# Reshaping a nanobody against a thioredoxin-like protein

The target is a thioredoxin-like fold protein from Rhodobacterales, and the binder is a nanobody.

Target sequence: MTRHIFPALMLWAMTAVATPALADPRLVMVEQPGCVYCARWDAEIAPIYPKTAEGRFAPLLRADLRADPPDGIIYDRPVSFTPTFVLIDDGHELARIEGYPGDNFFWSLLEQMLRDHTGFEPAPS

Starting nanobody: QVQLQESGGGLVQAGGSLTLSCAVSGLTSSILILGWFRQAPGKEREFVAAIFVSGGRTYYTDSVKGRFTISRDNAKNTVFLQMNSLKPEDTAVYYCAAHSRSRGVANEPVAMFQYWGQGTQVTVSS

Structure prediction before any mutation:
Amino acid sequence: MTRHIFPALMLWAMTAVATPALADPRLVMVEQPGCVYCARWDAEIAPIYPKTAEGRFAPLLRADLRADPPDGIIYDRPVSFTPTFVLIDDGHELARIEGYPGDNFFWSLLEQMLRDHTGFEPAPS
Amino acid sequence: QVQLQESGGGLVQAGGSLTLSCAVSGLTSSILILGWFRQAPGKEREFVAAIFVSGGRTYYTDSVKGRFTISRDNAKNTVFLQMNSLKPEDTAVYYCAAHSRSRGVANEPVAMFQYWGQGTQVTVSS
């Protein structure tokens, strides 16, 4: 009684999952518990931010003031003010907005920062 | 340094109009935002209107929307506040202010601005 053993060639097709290059800008909001102006931004801006050209171009990432920067992100200098909005590209800080002076100013400050430091093109108005 | 000089204040009856002017001089290349603030007796200085030097976008506090217009003449380095349909509640000292791009933003509009004029009185009688 001879057992035929077929060697199963397990071809491991290592599909390299191509991770998209992280060249896309991000907006890092550095916040902390009890921050009144962070709460105002959350009420006034956060619900609409992902629906805007700015928000699609630089998706929001939240960070805690008391924690290390999110993985793969390097600030140019320590963050000591909340909210602080850090514009990140390829893990590096391009610019920041330290504070939230209300919705009237925020959108124009953000657009100015995006235009100054990225290829952002605002929608025609 | 940046210097700001307001003019055009005065006494006007309710429903009337005034135009405030602000001459901007000195090292102006760093200025990103020009604005108007006001301070009524016993109150804190409050935001009225702002204009971004690049692109010319304008912003107004809610109580002046539709009545006040901020504008700028680049050739003369002059900022204007056209005030129409004036109310007694608009009575205040009006200040021109400038925000330098080299300075940080802040959590309150008044704290963003580093350069201030001496103010011009606007009095609206009923």

The site combines a helical face, from the target's Asn104 to Asp116, with a neighbouring strand and loops that include Phe81 and Ile97 to Pro101, plus Tyr37 on another helix. Numbering runs sequentially along each chain rather than following an antibody scheme. Mutated residues are always the binder's, and the residues they touch are the target's.

All structures and outcomes here are computed predictions, unverified by measurement. Each trial starts from, and is compared with, the best design so far.

## Trial 1

The binder's Arg101, in CDR3, forms a salt bridge with the target's Asp116. Does R101M leave the target more firmly bound?

No, far less firmly, the prediction says. Methionine only grazes Asp116, and the binder's Glu108 stops packing against Tyr37. Losing the positive charge opposite the aspartate is the likely cost, so arginine stays.

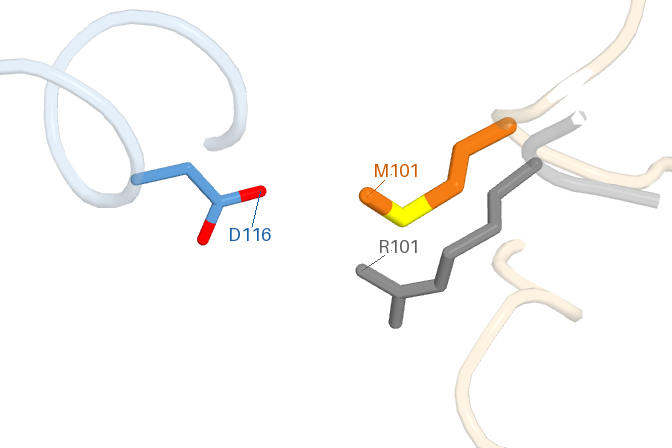
R101M beside Asp116, with the old side chain gray, the new one orange and the target blue. In every panel, a dashed line is a polar contact in that particular model; the text goes by what most predictions agree on, which may be fewer bonds.

## Trial 2

Ile33 in CDR1 rests on the target's Phe105, Phe52 in CDR2 covers Phe105, Ser108 and Leu109, and Ala106 in CDR3 skims Glu98 to Pro101. Does I33L+F52H+A106N impair binding?

Yes, predicted binding suffers. Leu33 and Asn106 behave like their predecessors, but His52 merely brushes Ser108 and Gln112. A smaller, polar ring may cover this hydrophobic patch poorly.

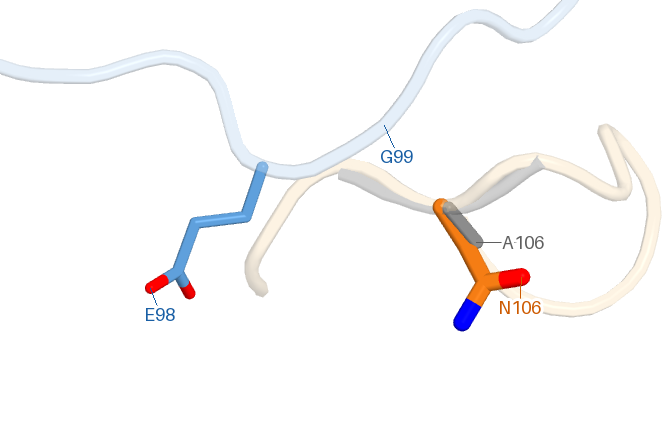
A106N beside the target's Glu98 and Gly99.

## Trial 3

Tyr59 in CDR2 packs against Asn104 and Ser108, hydrogen bonding to the latter, while Pro109 in CDR3 touches Phe105. Should we expect Y59H+P109I to boost binding?

Yes, a boost is predicted, and both mutations carry forward. His59 keeps Asn104 and the hydrogen bond while shifting its packing from Ser108 to Phe105, which Ile109 also touches. Better enclosure of that aromatic ring may explain the gain, though the credit cannot be divided.

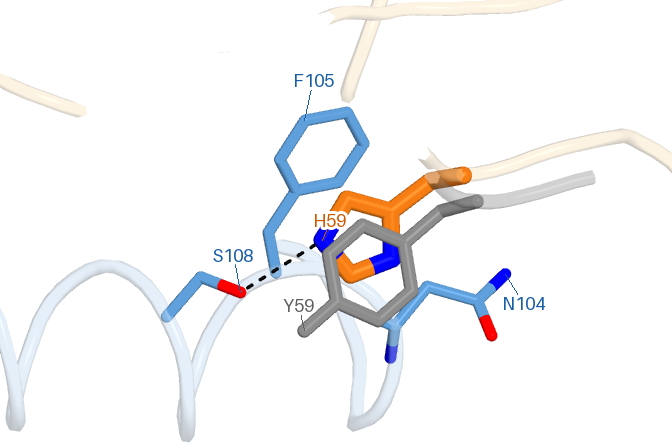
Y59H with the target's Asn104, Phe105 and Ser108.

## Trial 4

Thr58 in CDR2 has no lasting target contact, and Ile109 lies against Phe105. Would T58P+I109P change binding?

Yes, it is predicted to weaken. Pro109 still reaches Phe105 and Pro58 makes no steady contact, but the binder's Arg57 loses its salt bridge to Glu111 and His59 leaves Phe105. A proline between those two binder residues may distort their backbone.

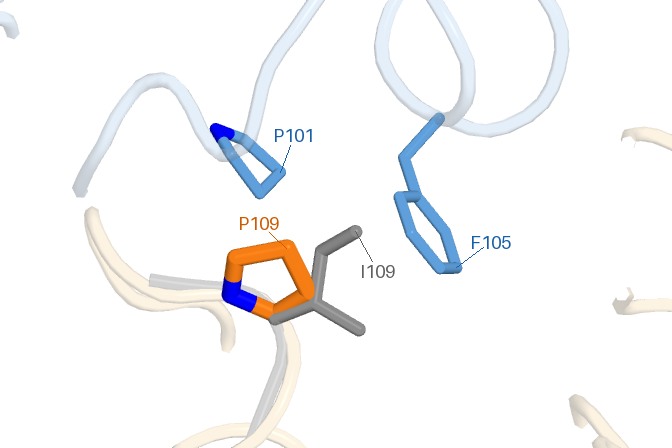
I109P near the target's Pro101 and Phe105.

## Trial 5

Phe52 sits on the target's helix, while Glu108 in CDR3 now only brushes Tyr37. Does F52L+E108F make the binder stick better?

No, predicted binding is much worse. No reliable pose emerges, so the new contacts are unknown. Losing the flat ring at 52 or adding bulk at 108 could be responsible.

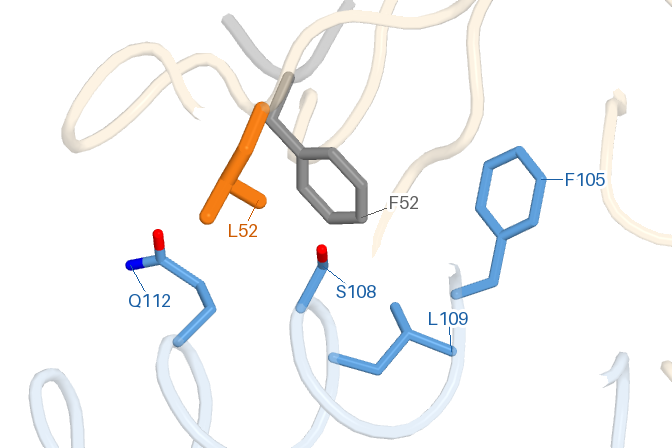
F52L with the target's Phe105, Ser108, Leu109 and Gln112.

## Trial 6

In CDR2, Gly55 has no steady contact, while Arg57 touches Ser108 and pairs with Glu111. Val105 in CDR3 packs against Ile97, Pro101 and Leu109. Tighter or looser after G55Y+R57N+V105A?

Tighter, by prediction, and all three are kept. Tyr55 lies against Gln112 and Arg115 and hydrogen bonds to Asp116. Asn57 retains Ser108 and trades the salt bridge for a hydrogen bond, while Ala105 settles against Phe81 and Glu98. Wider coverage of the helix and a reseated CDR3 may both contribute.

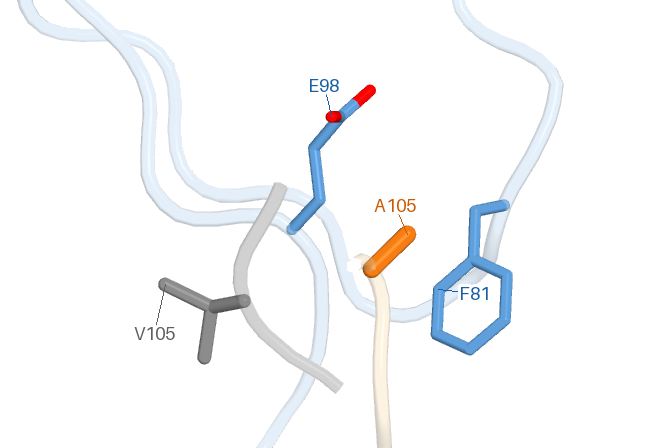
V105A near the target's Phe81 and Glu98, with the old binder laid onto the new pose.

## Trial 7

Phe52 and Ile109 both press on the target's Phe105. Is the target held more firmly after F52Y+I109D?

No, the predicted hold is far weaker, and the binder cannot be placed with confidence. An added hydroxyl and a negative charge plausibly suit this hydrophobic patch poorly, but their effects cannot be separated.

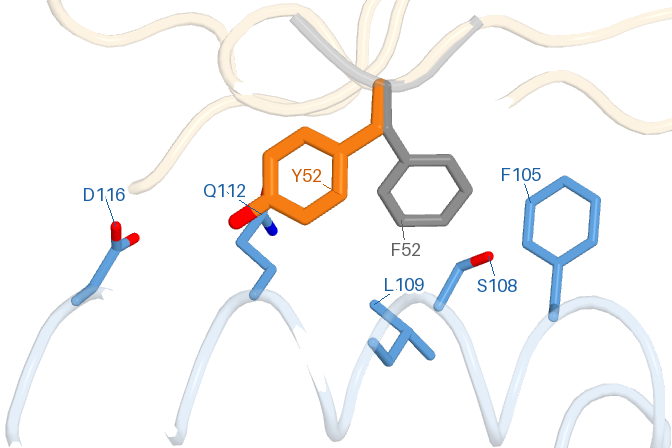
F52Y, laid onto the earlier design's pose, near the target's Phe105, Ser108 and Leu109.

## Trial 8

Asn107 in CDR3 packs against Tyr37 and Phe81 and hydrogen bonds to the backbone of Thr82 and Tyr100. Ile109 touches Phe105. Does N107R+I109L harm binding?

Yes, a loss is predicted. Leu109 keeps Phe105, and Arg107 keeps everything except the Tyr100 bond, while Ala105 slips off Glu98. Arginine may be too long for the space asparagine occupies.

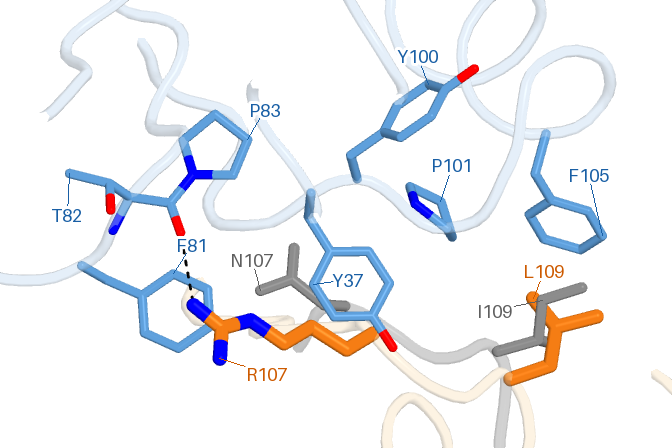
N107R+I109L with the target's Tyr37, Phe81, Thr82, Tyr100 and Phe105.

## Trial 9

The binder's His99, at the base of CDR3, has no consistent target contact. Should we expect a boost from H99A?

Yes, predicted binding improves, and the mutation is kept. Alanine makes no steady contact either, so the contacts do not explain this. It might indirectly help the loop settle.

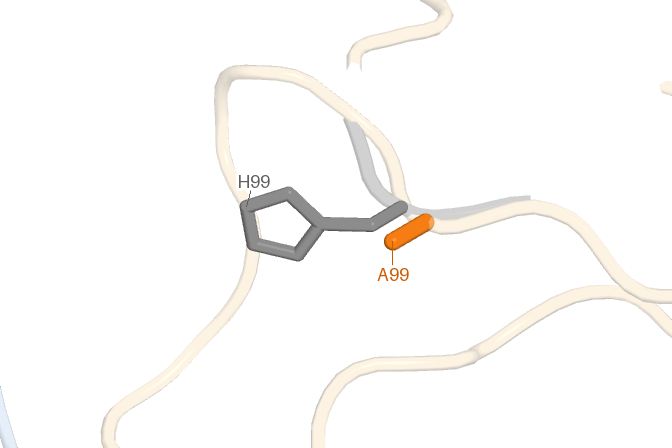
H99A, with no target residue close enough to be drawn.

## Trial 10

Asn107 now packs against Tyr37 and Phe81, with a hydrogen bond to the Tyr100 backbone. Would N107M bind any differently?

Yes, more weakly in the prediction. Methionine adds packing on Pro83 and Gly99 but loses the hydrogen bond, although the binder's Ala106 gains a backbone bond to Tyr100. This single mutation suggests that a compact polar side chain matters more here than extra packing.

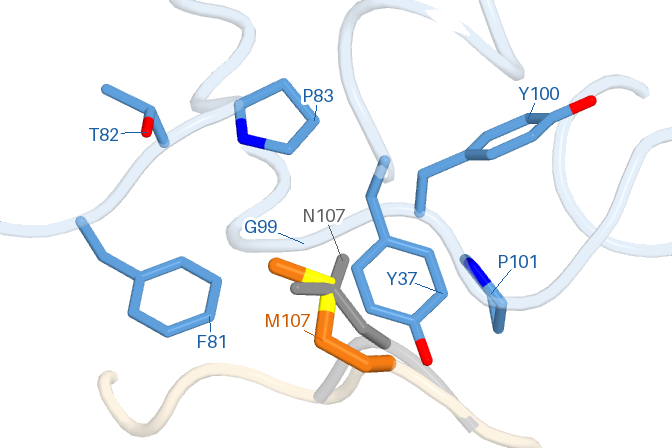
N107M among the target's Tyr37, Phe81, Pro83, Gly99 and Tyr100.

## Trial 11

Asn57 touches Ser108 and bonds to Glu111, Ala106 pairs backbone to backbone with Glu98, and Asn107 bonds to Tyr100. Does N57L+A106Q+N107I improve the grip?

No, the predicted grip is far worse. Leu57 packs against Ser108 and Glu111, Gln106 skims Tyr100 and Pro101, and Ile107 retains only Tyr37. Each position loses its hydrogen bonding, which probably outweighs the small gains by the binder's Phe52 and Tyr55.

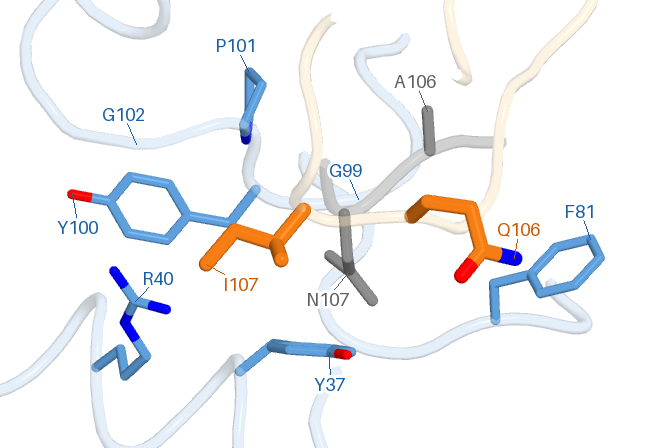
N107I+A106Q near the target's Tyr37, Phe81, Tyr100 and Pro101.

## Trial 12

Ser54 in CDR2 grazes Gln112, Tyr55 lies on Gln112 and Arg115 and bonds to Asp116, and Asn107 bonds to Tyr100. Tighter or looser after S54Y+Y55F+N107F?

Much looser, as predicted, with no trustworthy pose. Phenylalanine cannot supply either side-chain hydrogen bond, and new rings at 54 and 107 may crowd the interface.

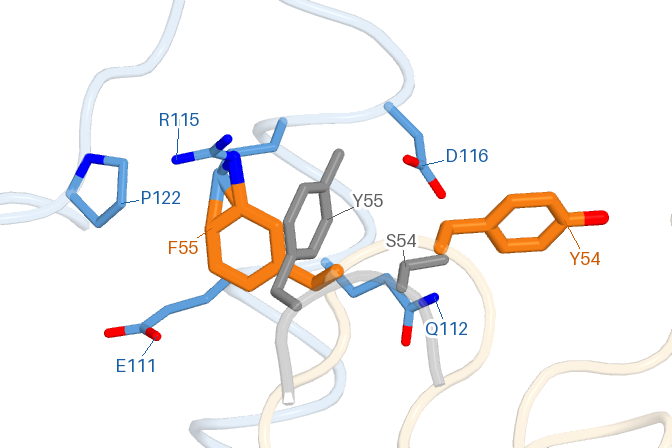
Y55F+S54Y near the target's Gln112, Arg115 and Asp116.

## Trial 13

Thr28 in CDR1 has no steady contact, Ala105 touches Phe81 and Glu98, and Glu108 now hydrogen bonds to Tyr37. Does T28I+A105V+E108D give a firmer hold?

No, a far weaker one is predicted. Ile28 stays clear of the target and Val105 keeps alanine's partners, but Asp108 loses Tyr37 and just grazes Pro101. Aspartate may be too short, though valine's bulk could also matter.

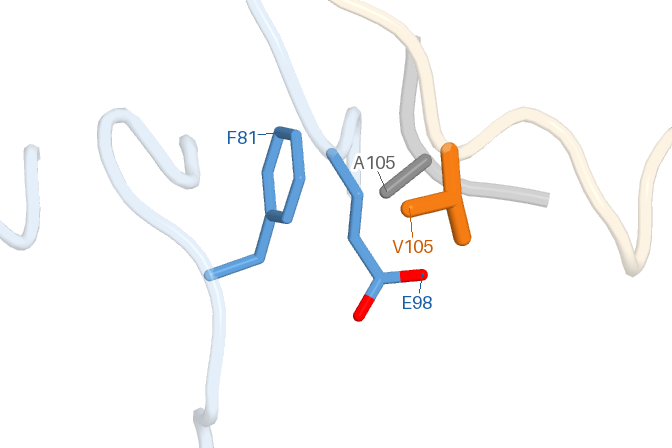
A105V beside the target's Phe81 and Glu98.

## Trial 14

Phe52, His59 and Ile109 surround the target's Phe105, with His59 also bonding to Ser108. Does F52Y+H59S+I109M impair binding?

Yes, severely in the prediction, and the pose is uncertain. Serine probably leaves a gap where histidine's ring was. Both variants carrying Tyr52 fare badly, but neither tests it alone.

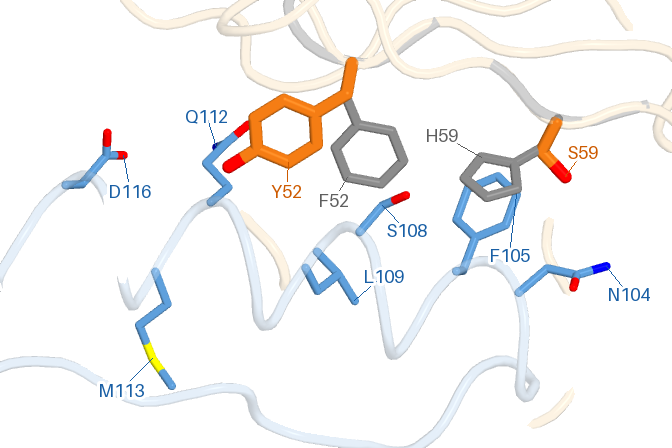
F52Y+H59S, laid onto the earlier design's pose, near the target's Asn104, Phe105 and Ser108.

## Trial 15

Ala105 touches Phe81 and Glu98, Asn107 bonds to Tyr100, and Glu108 bonds to Tyr37. Should we expect a gain from A105Y+N107M+E108V?

No, expect a steep decline, with no dependable pose. N107M alone is already unfavorable. Adding bulk at 105 and removing the polar group at 108 probably compound the problem.

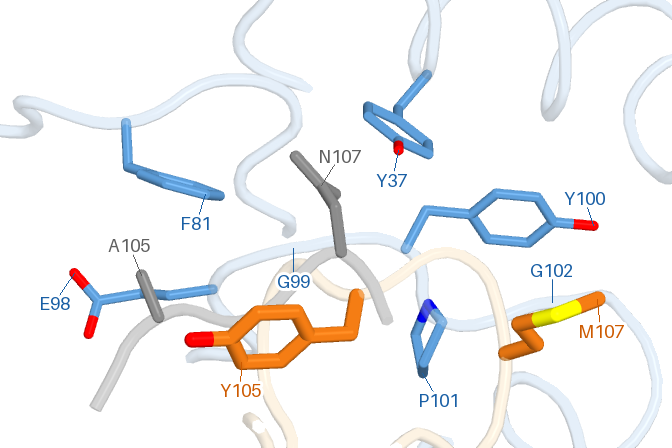
N107M+A105Y, laid onto the earlier design's pose, near the target's Tyr37, Phe81, Glu98 and Tyr100.

## Trial 16

Ala106 and Asn107 bond to the backbone of Glu98 and Tyr100, respectively. Would A106H+N107W alter binding?

Yes, it is predicted to be far weaker. Both bonds vanish. His106 only skims Glu98 to Tyr100, while Trp107 packs on Tyr37 and bonds to it through its own backbone. The binder's Ala105 also leaves Glu98, and Asn57 leaves Ser108. The large rings probably push the loop out of position.

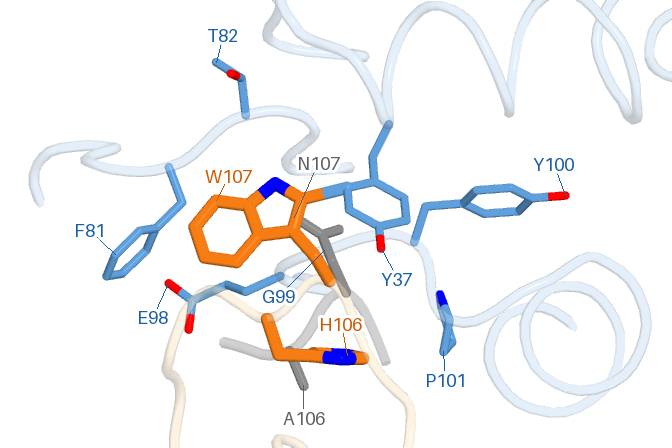
N107W+A106H near the target's Tyr37, Glu98, Gly99 and Tyr100.

## Trial 17

His59 touches Asn104 and Phe105 and bonds to Ser108, Ala106 bonds to Glu98, and Ile109 touches Phe105. Does H59Y+A106G+I109P stick better?

No, much worse by prediction. Gly106 and Pro109 preserve their contacts, but Tyr59 trades Phe105 for packing on Ser108, which Asn57 leaves. Undoing trial 3 probably costs something, and glycine may loosen the loop.

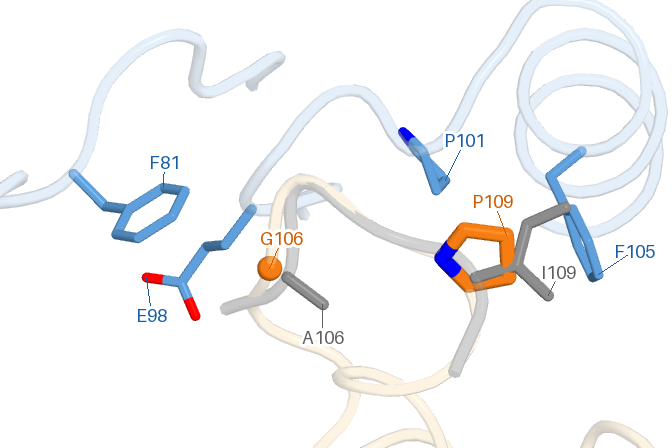
A106G+I109P near the target's Glu98, Pro101 and Phe105.

## Trial 18

Ala105 rests on Phe81 and Glu98, and Ala106 pairs with the Glu98 backbone. Tighter or looser after A105V+A106P?

Far looser, the prediction says. Val105 gains backbone bonds to Glu98 and Gly99 and touches Pro101, but both it and Asn107 leave Phe81. Pro106, which has no backbone NH to donate, only skims the target. The loop seems to shift into a poorer fit.

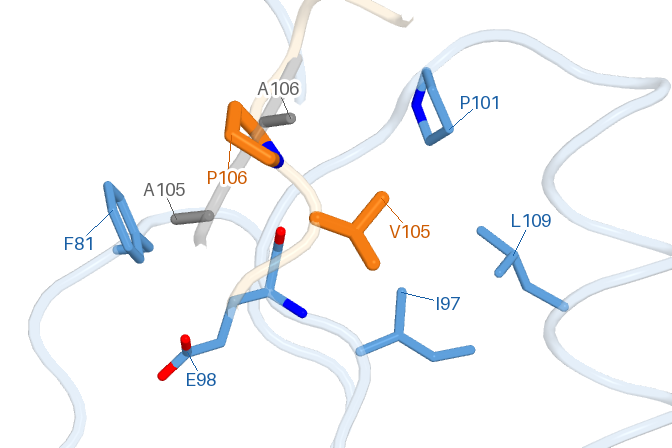
A105V+A106P near the target's Phe81, Glu98 and Pro101.

## What this target wants

The best design comes from trial 9 and carries G55Y+R57N+Y59H+H99A+V105A+P109I. Its modelled interface is confident, and it is predicted to bind far better than the start.

Final nanobody: QVQLQESGGGLVQAGGSLTLSCAVSGLTSSILILGWFRQAPGKEREFVAAIFVSYGNTHYTDSVKGRFTISRDNAKNTVFLQMNSLKPEDTAVYYCAAASRSRGAANEIVAMFQYWGQGTQVTVSS

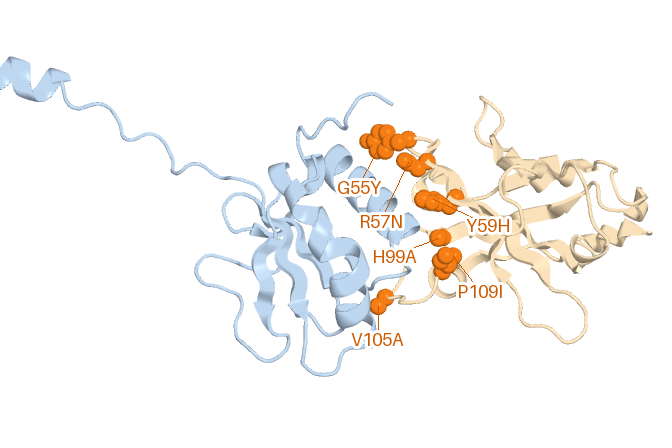
The final complex, with the target pale blue, the binder pale orange and the changed side chains as orange spheres.

The predictions favor a close, largely hydrophobic collar around the target's Phe105, built from the binder's Ile33, Phe47, Ala50, Phe52, His59, Ile109 and Met112. Every variant replacing Phe52 fares worse, although always alongside other mutations.

Along the helix, they favor polar partners: the binder's Arg101 and Tyr55 for the target's Asp116, Asn57 for Glu111, and His59 for Ser108. In CDR3, they favor alanine at 99, 105 and 106, a compact asparagine at 107 that bonds to the target's backbone, and a glutamate at 108 long enough to reach Tyr37.

They argue against removing the charge at 101, adding bulk at 105 to 107, putting proline at 58 or 106, and trading hydrogen bonds for hydrophobic contact. Only the preferences at 99, 101 and 107 rest on single mutations, so the others are more tentative.